Interviewer: The target is a DUF4326 domain-containing protein from a Poribacteria bacterium.

Target sequence: MRLPTSLKAVSMMPLKENKVPRVYNKRRPREIPEDAVYVGRPSPWGNPYKVSHTKTREQAIREFQTYAELKDFYEKDWLTPLKGKDLVCWCSPLPCHADVLLRMANEDIETKRARHAEIGWP

Starting minibinder sequence: SARKARIRRKLRKLKRMMEVYEPGVRYAAADADDDDDDAAAAAKYTKKNKKVLKKPKAHYKKMEKLLQ

Here is the predicted structure of the unmutated complex.
């Protein structure tokens, strides 16, 4: 009885809990990885463009995307802490500003350089 | 020249980004039923946009001078 063959079935076989970074909801704290980064308000990555009765979620995300592209261009290390990290906000699984941050923080360097070159000095 | 064409292309992109925050631009909220003519809300939105646009506007002007 004490010689089960292998503990394969109990293996922690995602070698990492999340190989692809994800967005988690702050309202479900038990699901949040220990090293996840909060990106809601207040934080350096909070969306200044609130969803409201006069502004749809899609509008707020579009305003945030342009805000983030400008801020990333002018503030070199703004996204650096988010690279490779799971993110936490209040809106998952609904689309939100954290989806923009997740994509931008994890862009490969060629994509980031091309995006910066679109408005960079000649 | 090729340099000036690149600068014009960059200026167009930067202008499109700044236009997201142009004064008076509004989007209808799909499920909102409130008074959108609230001057206080409009003033807060405009003030926030001015802050966002400060560096892009200076950037635009500097690049525009390269075209003479």

Designer: Every structure and outcome here is computed, and nothing has been measured.

Interviewer: What does Y21H/L66Y do to the starting binder?

Designer: Predicted affinity decreases, so the start remains the current lead. His21 keeps a hydrogen bond to the backbone of target Tyr67 but gives up the tyrosine's contacts with target Tyr49, Glu63 and Thr66. Tyr66 touches target Trp121 without reaching Pro122 as leucine does. The binder also shifts, and either mutation could be responsible.

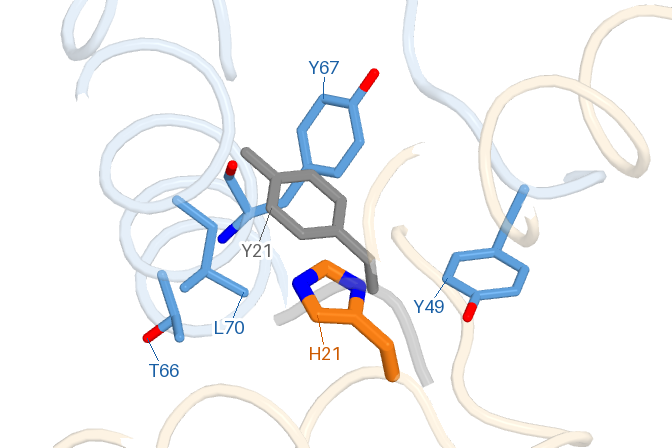
Y21H near target Tyr49, Thr66 and Tyr67, with the old binder laid onto the new pose, the old side chain gray, the new one orange and target residues blue. Here and below, any dashes link polar atoms that lie close in one sampled model; a bond that most other predictions lack is treated as absent in the text.

Interviewer: How about A32L/K62F?

Designer: That is a large predicted loss. In the current lead, Ala32 has no consistent partner and Lys62 rests against target Trp121. The variant cannot be placed reliably on the target, so there are no new contacts to explain the result.

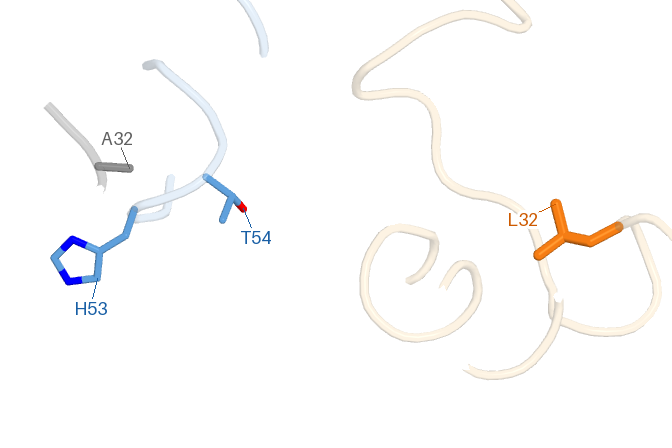
A32L near target His53 and Thr54, with the variant laid onto the earlier pose.

Interviewer: And Y45V/K55M?

Designer: It is far inferior by the score. The mutations replace a ring that lies against target Tyr49 and a lysine that lies against target Tyr74. Losing that packing may matter, but the variant's placement is again too uncertain to tell.

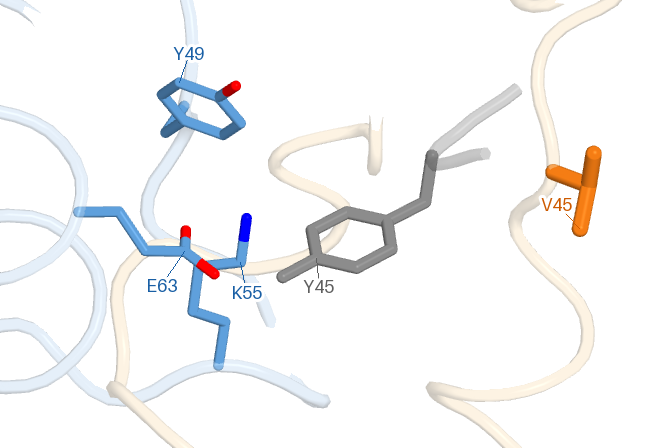
Y45V near target Tyr49, Lys55 and Glu63, with the variant superimposed on the earlier pose.

Interviewer: What happens with P23R/A42Y?

Designer: Predicted affinity increases greatly, and this becomes the current lead. Neither original residue has a steady contact, whereas Arg23 forms a salt bridge with target Glu63 and Tyr42 settles against target Pro42. Aromatic rings pack well on proline, and removing the binder's own proline may steady its first helix. The pose shifts too: binder Val20 gains a backbone hydrogen bond to target Tyr49, while binder Lys13 loses its salt bridge to target Glu118. The credit cannot be divided between the mutations.

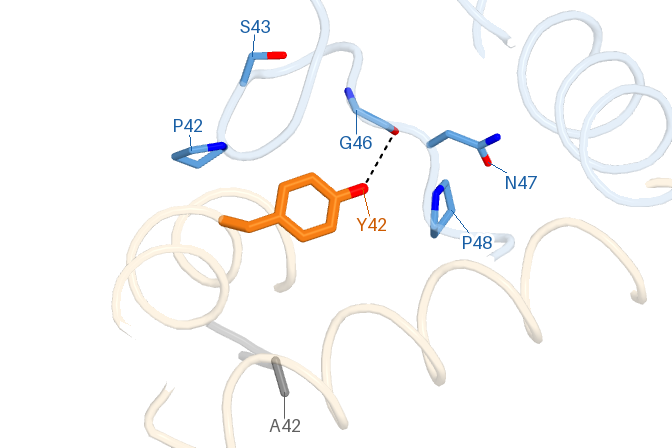
A42Y near target Pro42, Ser43 and Pro48, with the old binder laid onto the new pose.

Interviewer: Building on that, what does Y21T/A41I give?

Designer: A predicted loss. In the new pose, binder Tyr21 spans target Tyr67, Leu70 and Lys71, and the shorter threonine misses Lys71. Ile41 loses alanine's contact with target Pro42, and binder Asp38 lets go of that proline too. Thinner packing at either site could explain it.

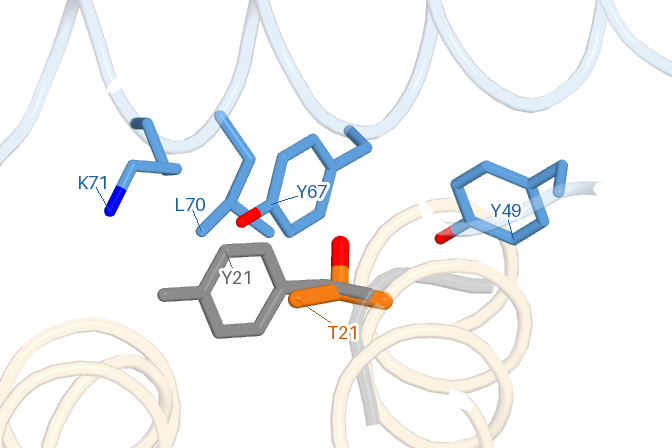
Y21T among target Tyr49, Tyr67, Leu70 and Lys71.

Interviewer: How does Y27F/K62M compare?

Designer: It is about level by the score and is not kept. Phe27 covers target Pro48 and Tyr49 as tyrosine does, suggesting that the hydroxyl is dispensable. Met62 takes over lysine's contact with target Trp121, which apparently needs no positive charge.

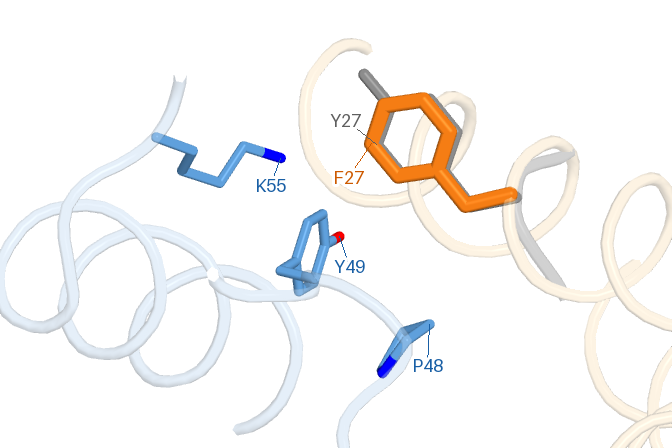
Y27F beside target Pro48, Tyr49 and Lys55.

Interviewer: What about Y21I/A28W?

Designer: Predicted affinity decreases. Where Ala28 only grazes target Pro48, Trp28 presses against target Arg41, Gly46 and Pro48 and hydrogen bonds to Tyr67. However, Ile21 misses target Lys71, as threonine does, and the backbone of binder Gly24 loses its hydrogen bond to target Tyr49. Those losses may outweigh the tryptophan's added contacts.

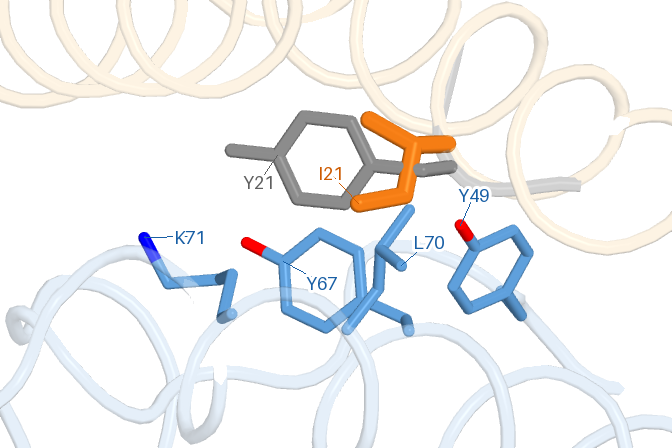
Y21I among target Tyr49, Tyr67, Leu70 and Lys71.

Interviewer: And K13L/A28F?

Designer: This variant is superior by the score and becomes the current lead. Leu13 touches target Glu118 as lysine does, and Phe28 only brushes target Arg41, Ser43 and Pro48. Binder Lys10 trades a hydrogen bond to the backbone of target Trp121 for one to that of Glu118. These modest differences do not clearly explain the gain.

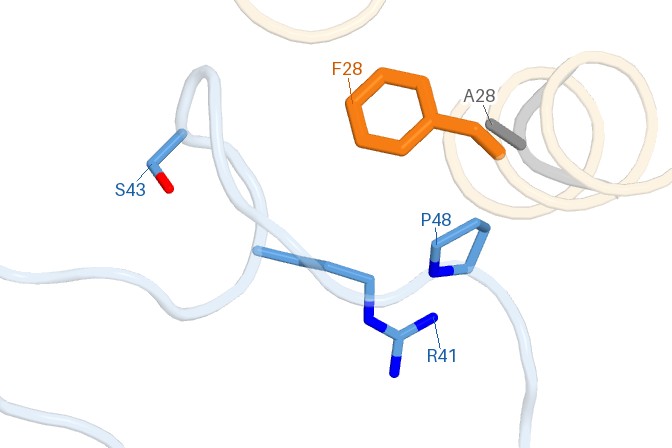
A28F beside target Arg41, Ser43 and Pro48.

Interviewer: What comes of Y21W/K55R?

Designer: A large predicted loss. Trp21 retains tyrosine's partners, target Tyr67, Leu70 and Lys71, while Arg55 stays on target Tyr74 and adds a hydrogen bond to its backbone. The bond from binder Gly24 to target Tyr49 disappears, though. The bulkier ring may disturb the fit nearby, but the contacts hardly account for so large a drop.

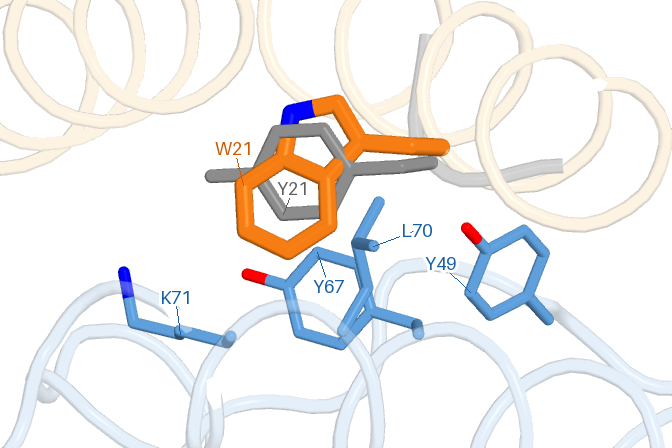
Y21W among target Tyr49, Tyr67, Leu70 and Lys71.

Interviewer: How does V52T/K62A fare?

Designer: Predicted affinity is essentially unchanged, so the current lead stays. Thr52 turns valine's glancing contacts into a hydrogen bond with target Glu75, and Ala62 still touches target Trp121. The new bond may bring little because polar groups can bond to water instead, and a long side chain seems unnecessary at binder position 62.

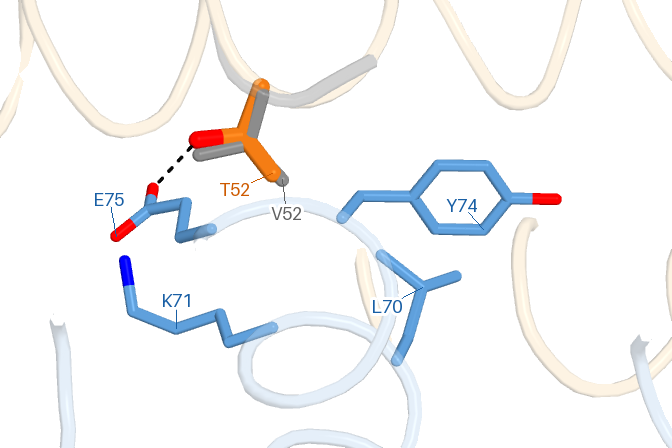
V52T near target Leu70, Lys71, Tyr74 and Glu75.

Interviewer: What does D38S/L66F do?

Designer: There is no clear predicted gain or loss, and it is set aside. Ser38, in the binder's loop, meets target Pro42 just as aspartate does. Phe66 has a lighter contact with target Trp121 than leucine, and binder Met63 leaves target Pro122, so this edge seems to tolerate some loosening.

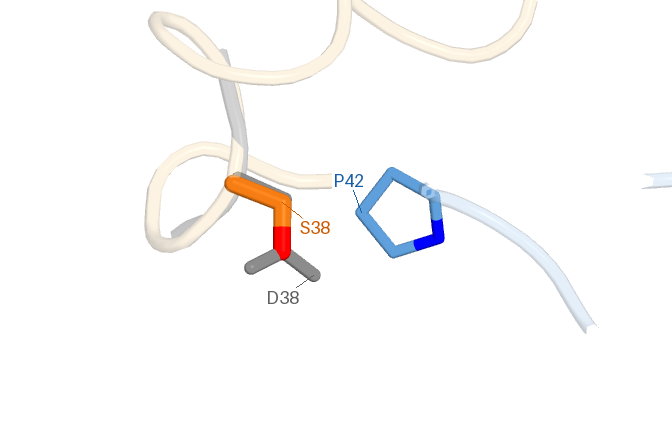
D38S beside target Pro42.

Interviewer: And R6K/V20D?

Designer: It is inferior by the score. Lys6 rests on target Pro122, which arginine only skims. Asp20 keeps the backbone hydrogen bond to target Tyr49 but loses valine's packing against target Tyr49, Glu63 and Thr66, and binder Gly24 loses its bond as well. A likely reason is that a carboxylate suits neither a partly buried site nor an acidic neighbour.

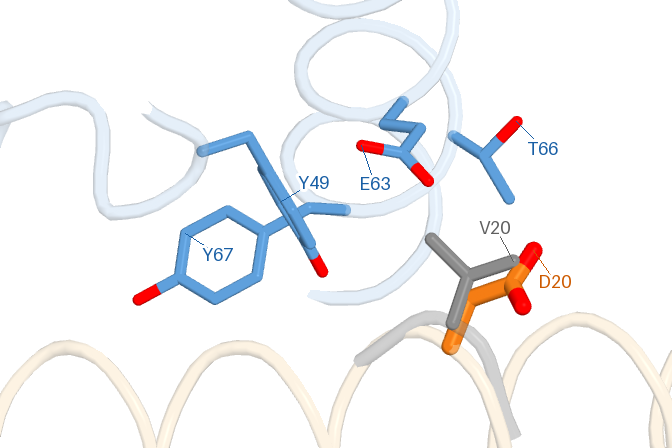
V20D among target Tyr49, Glu63, Thr66 and Tyr67.

Interviewer: What is the effect of F28V/D31E?

Designer: Predicted affinity holds about steady, and neither mutation is carried forward. Glu31 preserves aspartate's salt bridges with target Arg41 and Lys50, so either acid appears to serve. Val28 sits against target Pro48 in place of phenylalanine's light contacts, suggesting that a ring is optional there.

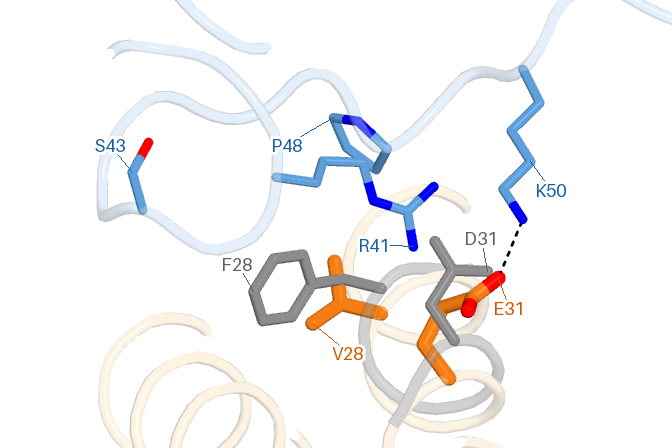
F28V/D31E near target Arg41, Ser43, Pro48 and Lys50.

Interviewer: How about G24N/Y27S?

Designer: Predicted affinity decreases sharply. Asn24 touches target Pro48 and Tyr67 but lacks glycine's backbone bond to Tyr49. Ser27 gives up the ring's packing on target Pro48 and Tyr49, and binder Asp38, Ala41 and Tyr45 all leave target Pro42. Glycine probably lets the helix approach closely, though the missing ring could matter as much.

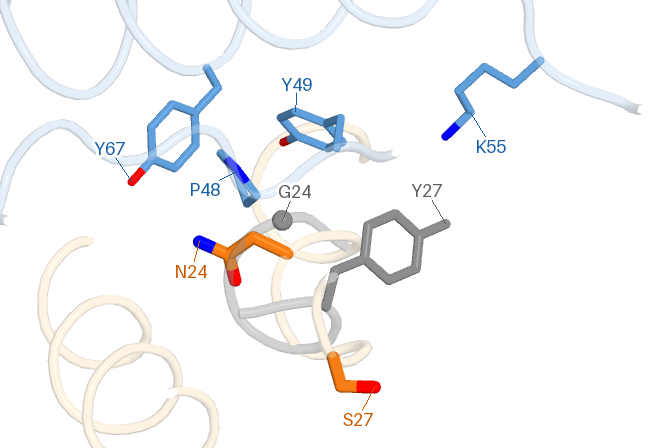
G24N/Y27S near target Pro48, Tyr49, Lys55 and Tyr67.

Interviewer: What happens with V52M/H59W?

Designer: The variant is far inferior by the score. Met52 makes fuller contact than valine with target Tyr74 and Glu75. But where His59 hydrogen bonds to target Tyr74 and nestles against Gly120 and Trp121, Trp59 finds no lasting partner. The binder shifts, its Leu13 and Leu14 gaining contacts while its Lys10 loses bonds to the backbone of target Ala117 and Glu118. Tryptophan may be too large for the histidine's place.

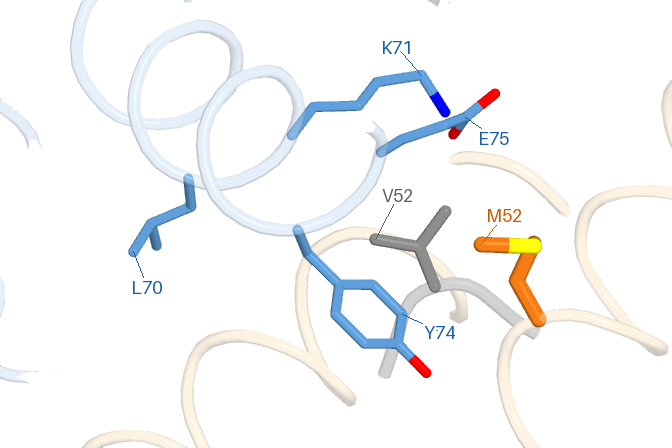
V52M near target Leu70, Lys71, Tyr74 and Glu75.

Interviewer: And Y21F/K55W?

Designer: It is roughly tied by the score, so the current lead stands. Phe21 keeps tyrosine's contacts with target Tyr67, Leu70 and Lys71, which suggests that the ring matters more than the hydroxyl. Trp55 lies on target Tyr74 as lysine does. Binder Lys48 gains a salt bridge to target Glu75 while binder Ala41 leaves target Pro42, with no net benefit.

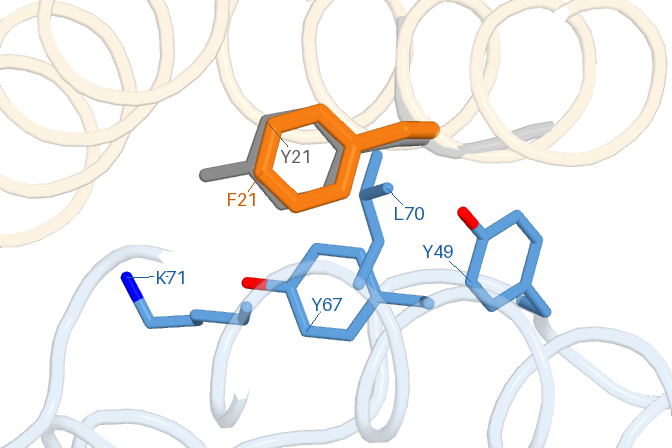
Y21F among target Tyr49, Tyr67, Leu70 and Lys71.

Interviewer: What does G24E/Y45H give?

Designer: The predicted loss is large. Glu24 forfeits glycine's bond to target Tyr49 and scarcely reaches Pro48 and Tyr67. His45 loses tyrosine's packing along target Pro42, Ser43 and Pro44, and binder Tyr27 comes away from target Pro48 and Tyr49. This again fits a lack of room at binder position 24, although no variant changes that position alone.

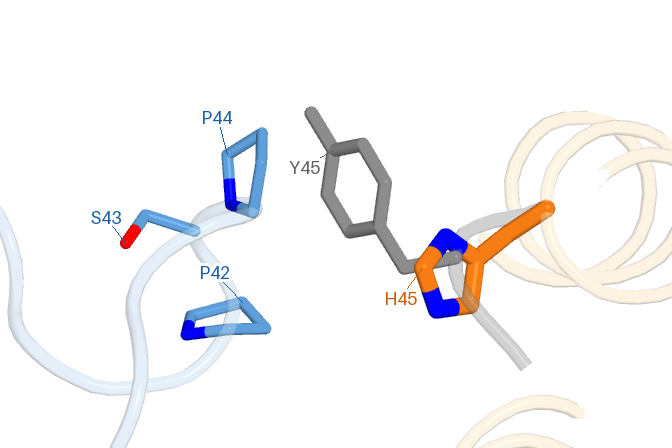
Y45H beside target Pro42, Ser43 and Pro44.

Interviewer: Which design is best overall?

Designer: The one carrying K13L/P23R/A28F/A42Y. It is far superior to the start by the score, and its interface is predicted with confidence.

Its sequence: SARKARIRRKLRLLKRMMEVYERGVRYFAADADDDDDDAAAYAKYTKKNKKVLKKPKAHYKKMEKLLQ

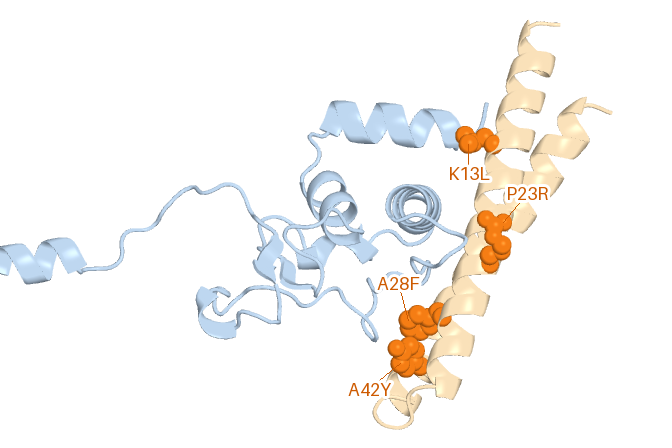
The whole final complex, with the target pale blue, the binder pale orange and the side chains that differ from the start as orange spheres.

Interviewer: So what does this target want from a binder?

Designer: Since the mutations come in pairs, the preferences at single positions are inferences. On the binder's first helix, the predictions favor a close fit around target Tyr49 and Tyr67: nonpolar valine at 20, tyrosine or phenylalanine at 21 and 27, and glycine at 24. Complementary charges border that patch, with arginine at 23 facing target Glu63 and either acid at 31 facing target Arg41 and Lys50.

On the second helix, they favor tyrosines at 42 and 45 against the target loop around Pro42, and histidine at 59 between target Tyr74 and Trp121. Binder Lys10, Met17 and Asn49 also carry the modelled interface, though no variant changes them. Binder positions 28, 38, 52, 62 and 66 each accept at least some substitution.

The predictions weigh against a side chain at 24, an acid at 20, a smaller or bulkier replacement for the six-membered ring at 21, serine at 27, giving up tyrosine at 45, and tryptophan at 59. Extra contacts bring no predicted gain in any variant that loses the hydrogen bond between binder Gly24 and target Tyr49.